Shaping a nanobody against phosphoribosyl-ATP pyrophosphatase

A tyrosine sits where a loop meets a helix on phosphoribosyl-ATP pyrophosphatase from Chloroflexota, and the starting nanobody curls its CDR3 loop around it. Nearby, CDR2 lies against a helix bearing several glutamates.

Target sequence: MLDELFAVIRDRQRELPEGSYTAQLLNEGIGRIAQKVIEEAGETAIAAVQGNQEHLPKEVADLLYHTLVLLAASGVTPQSVYDELRERRA

Starting nanobody: QVQLQESGGGLVQAGGSLRLSCAASGTIDSSDDMGWYRQAPGKEREFVATISRSGIANYADSVKGRFTISRDNAKNTVYLQMNSLKPEDTAVYYCAVFASGPYGWNYWGQGTQVTVSS

That tyrosine is the target's Y21. Numbering runs sequentially along each chain, with no antibody scheme, and all mutations are in the nanobody. Every structure and outcome here is computed rather than measured.

Q: What do G101F and W105Y do in CDR3?

A: The variant scores below the starting design. Originally, the G101 backbone hydrogen-bonds to target T22 and Y65, while W105 rests on target E18, G19 and S20. A phenyl ring may crowd the glycine's spot, but the variant has no reliable structure, and the two effects cannot be separated here.

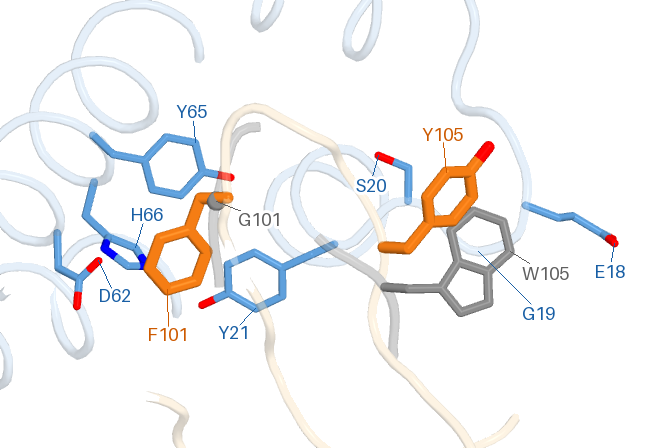
G101F and W105Y near target E18 to Y21 and Y65, with old side chains gray, new ones orange and target residues blue. Only one of the repeated predictions is pictured each time, with dashes for its possible hydrogen bonds; the text follows the consensus of the predictions, so the two can differ.

Q: How does T50Y in CDR2 fare alongside S100M and Y103L in CDR3?

A: Predicted affinity is lower. Beforehand, T50 only grazes target R32, S100 lies against Y21, and Y103 meets target V8. Two small side chains grow considerably, but the new binding mode is uncertain and no single mutation can be blamed.

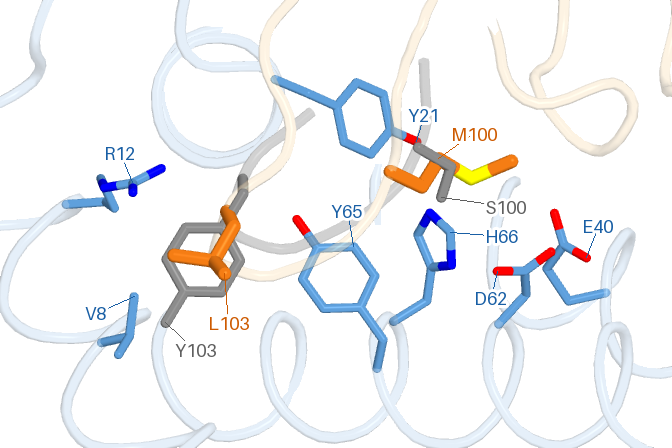
S100M and Y103L, with target V8, R12, Y21 and Y65.

Q: Does the extra methylene of N106Q matter?

A: It is predicted to weaken binding. N106 in CDR3 makes a backbone-to-backbone hydrogen bond with target G19 and leans on Y21. The longer amide may fit less well there, though no dependable pose confirms this.

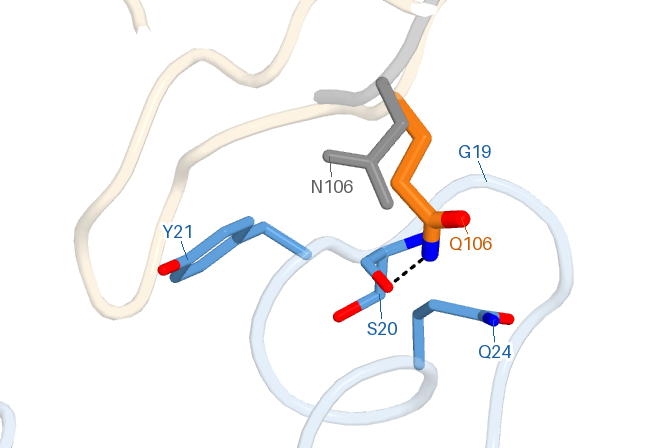
N106Q beside target G19, S20, Y21 and Q24.

Q: What about P102D, in the middle of CDR3?

A: This is predicted to destabilize the complex. The proline nestles against target L5, V8 and Y65, and its backbone hydrogen-bonds to target R12. The variant's placement is unclear, but a carboxylate probably suits that greasy patch poorly.

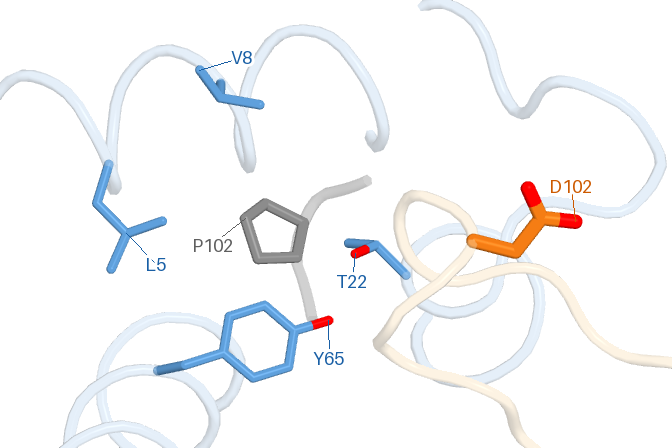
P102D laid onto the earlier design's pose, with target L5, V8, T22 and Y65.

Q: What follows from combining N58H, Y59F and G101R?

A: The combination scores below the starting design. In CDR2, N58 originally hydrogen-bonds to target E39 and Y59 brushes target Q35. Changing the amide or enlarging G101 could disturb hydrogen bonds, but without a trustworthy structure the cause stays open.

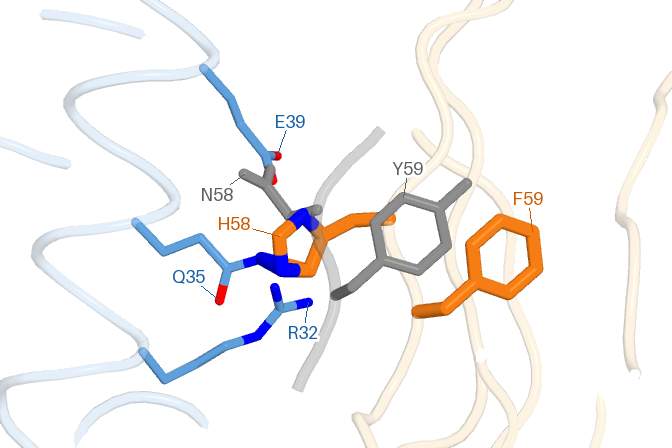
N58H and Y59F near target R32, Q35 and E39.

Q: And if W105Y is paired with S52T?

A: The pair is predicted to strengthen binding and becomes the current lead. In CDR2, T52 keeps serine's hydrogen bond to target E43 and adds packing against E39 and E43. Y105 touches only G19 of the target loop. Meanwhile, binder S54 gains contact with target I46, and binder I56 loses target E39. Threonine's extra methyl may help, although neither mutation is tested alone.

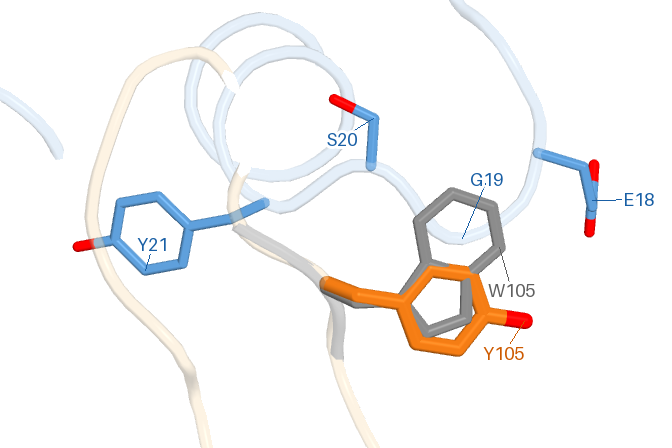
W105Y beside target E18, G19, S20 and Y21.

Q: What does S54N do in CDR2?

A: Predicted affinity is about the same, so serine stays. Both residues hydrogen-bond to target E43 and touch I46. Asparagine's added packing against E43 brings no evident benefit.

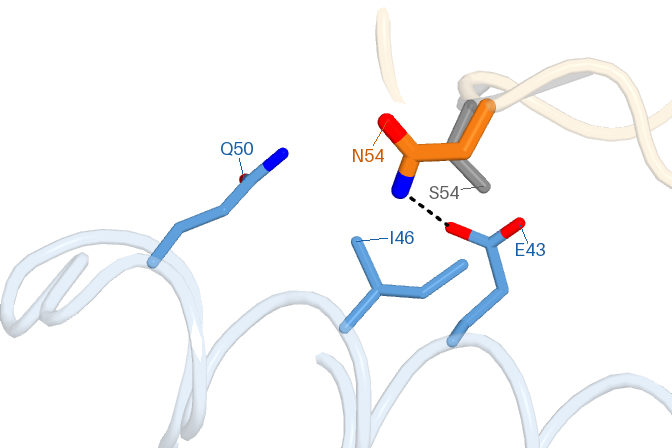
S54N with target E43, I46 and Q50.

Q: How does CDR3 respond to G101I with G104V?

A: The variant scores far below the current lead. Both glycines bond through their backbones, G101 to target T22 and Y65, and G104 to Y21. Branched side chains take up room and restrict backbone angles, a plausible explanation, though the variant cannot be placed with confidence.

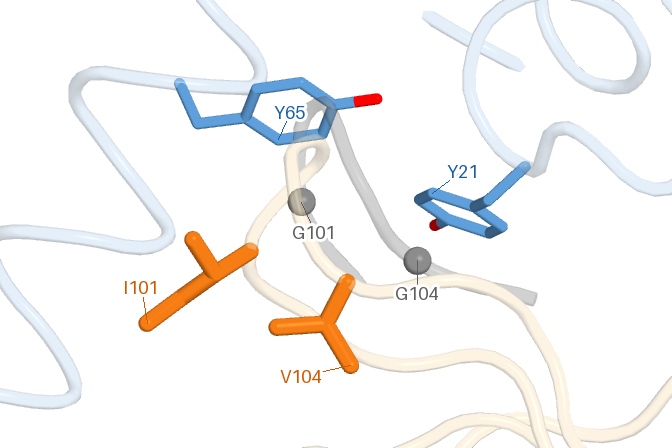
G101I and G104V near target Y21 and Y65.

Q: What happens with T52N, I56W and A99K?

A: Together they are predicted to boost binding, and all three carry forward. N52 retains the hydrogen bond to target E43 but sheds threonine's packing. W56 lies on target E39 and G42, where isoleucine met G42, E43 and I46. A glycine in a helix leaves a hollow that may suit a broad ring. Position 99 in CDR3 hardly touches Y21 either way.

Elsewhere, binder R53 gains a salt bridge to target E59, binder D33 is no longer near the like-charged target E40, and binder S54 loses target I46. The credit cannot be divided among the mutations.

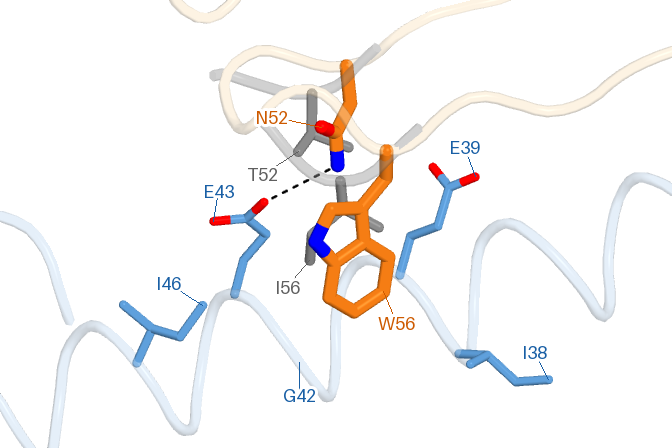
I56W and T52N against target I38, E39, G42, E43 and I46.

Q: What is the effect of S100P in CDR3?

A: It is predicted to stabilize the complex and joins the current lead. Like serine, proline rests on Y21, and its ring may hold the loop in a suitable shape. Binder N52 gains a hydrogen bond to target E39, and the binder's Y59 backbone gains one to target Q35, while the R53 salt bridge disappears.

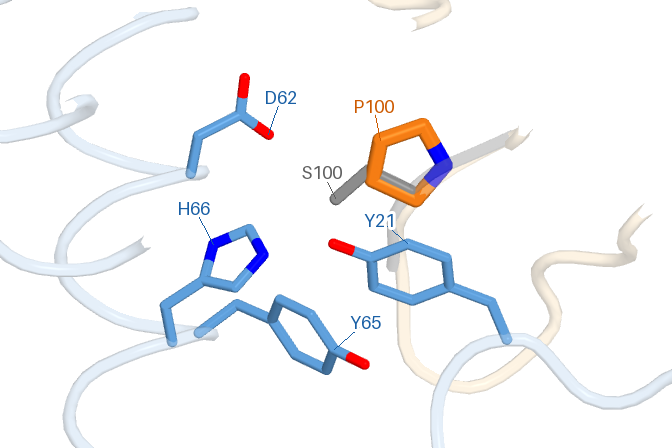
S100P with target Y21, D62, Y65 and H66.

Q: Does Y105R change anything?

A: It scores about level with the current lead and is not kept. Arginine touches target G19 just as tyrosine does, suggesting that this contact needs no aromatic ring.

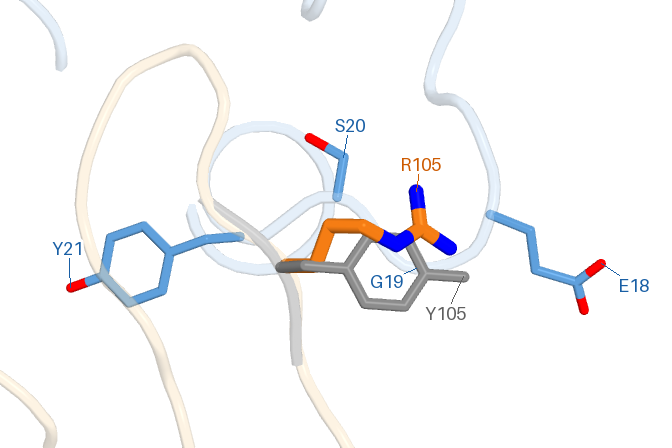
Y105R along target E18 to Y21.

Q: How about an acid in CDR3, with Y103E?

A: Predicted binding is essentially unchanged, and tyrosine remains. The mutation trades packing on target V8 for a salt bridge with target R12, and the two may roughly cancel.

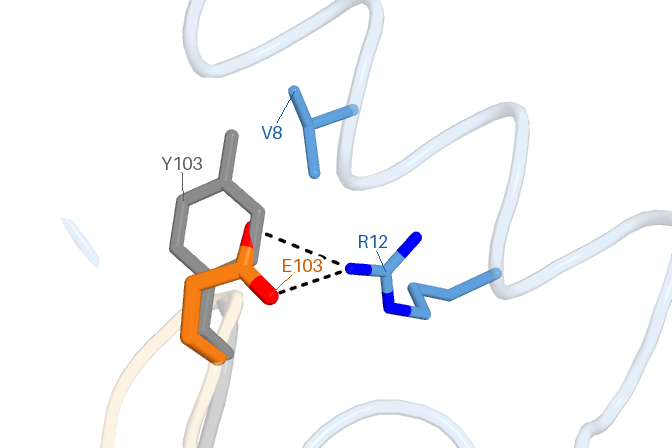
Y103E near target V8 and R12.

Q: What does F98L do near the start of CDR3?

A: Predicted affinity is higher, and the variant becomes the current lead. Both side chains sit against Y21, so the contacts do not explain the gain. The smaller leucine may simply fit the ring more comfortably.

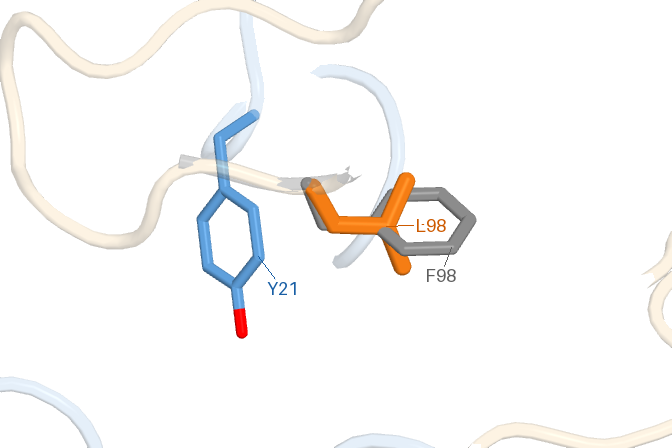
F98L next to target Y21.

Q: What does G101M do on its own?

A: It is predicted to diminish binding. The backbone hydrogen bonds to target T22 and Y65 vanish, and methionine only skims those residues and Y21. Neighboring P102 loses target V8 and R12, bonding to T22 instead. New contacts from binder N106 and W108 to target Q24 do not compensate. A side chain here seems to push the loop out of its seat.

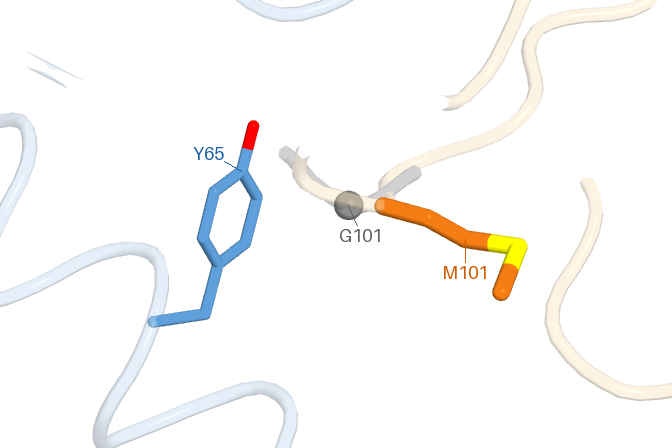
G101M beside target Y65.

Q: How do W56Y, K99A and G101F fare together?

A: Predicted affinity is far lower. By now W56 covers target I38, E39 and G42, whereas tyrosine reaches only E39. Position 99 stays marginal. F101 loses glycine's hydrogen bonds and shifts the P102 contacts just as methionine does, and binder S54 loses its bond to target E43. Changes in both loops probably contribute.

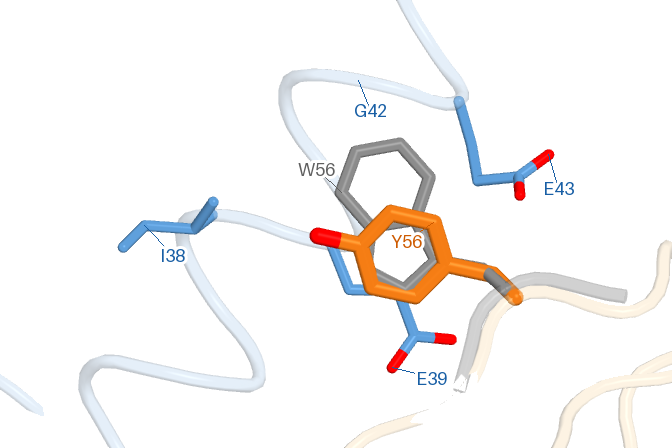
W56Y with target I38, E39, G42 and E43.

Q: What if G101F comes with K99V and N106H?

A: This set is predicted to weaken binding greatly, and it yields no reliable pose. K99 has little contact to lose, but G101 bonds to target T22 and Y65, and N106 to target G19. The result fits earlier changes at those two positions without singling out either.

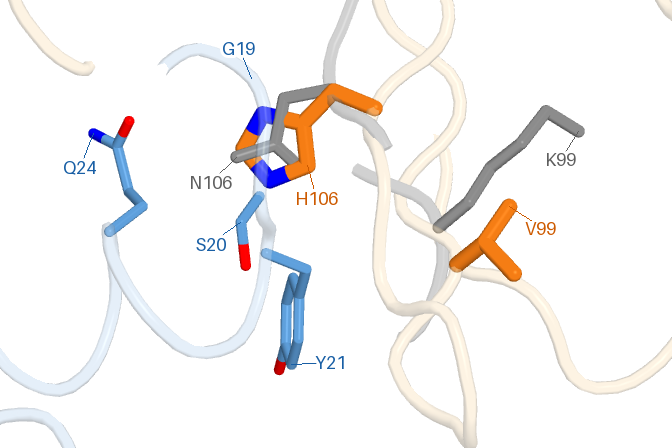
N106H and K99V near target G19, S20, Y21 and Q24.

Q: What comes of a positive charge in CDR2, through T50R?

A: The variant scores below the current lead. Threonine scarcely reaches target R32, while arginine forms a salt bridge with target E28. However, binder W56 loses target I38, and binder Y59 loses its backbone bond to target Q35. The new ion pair may come at the expense of the surrounding fit.

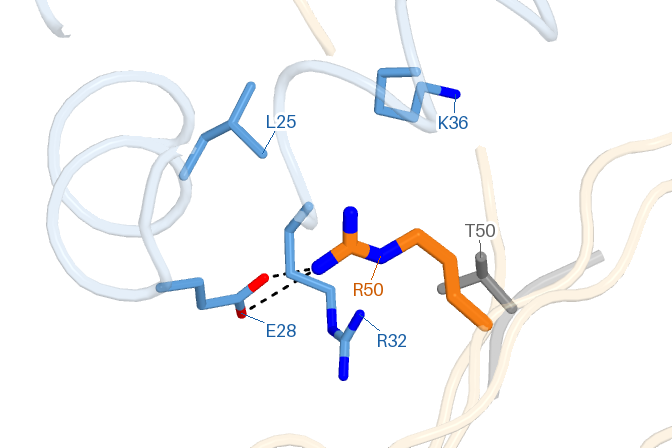
T50R among target L25, E28, R32 and K36.

The best design overall carries S52N, I56W, F98L, A99K, S100P and W105Y. It scores far above the start, and its interface is predicted with confidence.

Final nanobody: QVQLQESGGGLVQAGGSLRLSCAASGTIDSSDDMGWYRQAPGKEREFVATINRSGWANYADSVKGRFTISRDNAKNTVYLQMNSLKPEDTAVYYCAVLKPGPYGYNYWGQGTQVTVSS

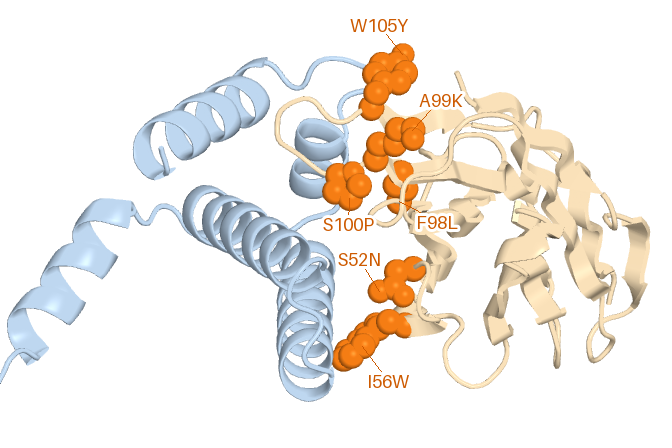
The final complex, with the target pale blue, the binder pale orange and side chains that differ from the start as orange spheres.

For this target, the predictions favor a CDR3 whose backbone lies close to the surface around Y21. That means glycine at binder position 101, probably glycine at 104 too, leucine at 98, proline at 100 and asparagine at 106, with P102 on the hydrophobic patch of target L5, V8 and Y65. Binder positions 103 and 105 are more forgiving, accepting glutamate and arginine respectively.

Along the acidic helix, the favored design offers neutral hydrogen-bond donors at 52, 54 and 58 to target E39 and E43, and lays W56 over target G42. Binder D33, Y37 and F47 keep their contacts with target K36, E28 and R32 respectively, though none is varied. The predictions argue against bulk at 101, an acid at 102, a longer amide at 106, and an arginine at 50 whose salt bridge comes with the loss of neighboring contacts.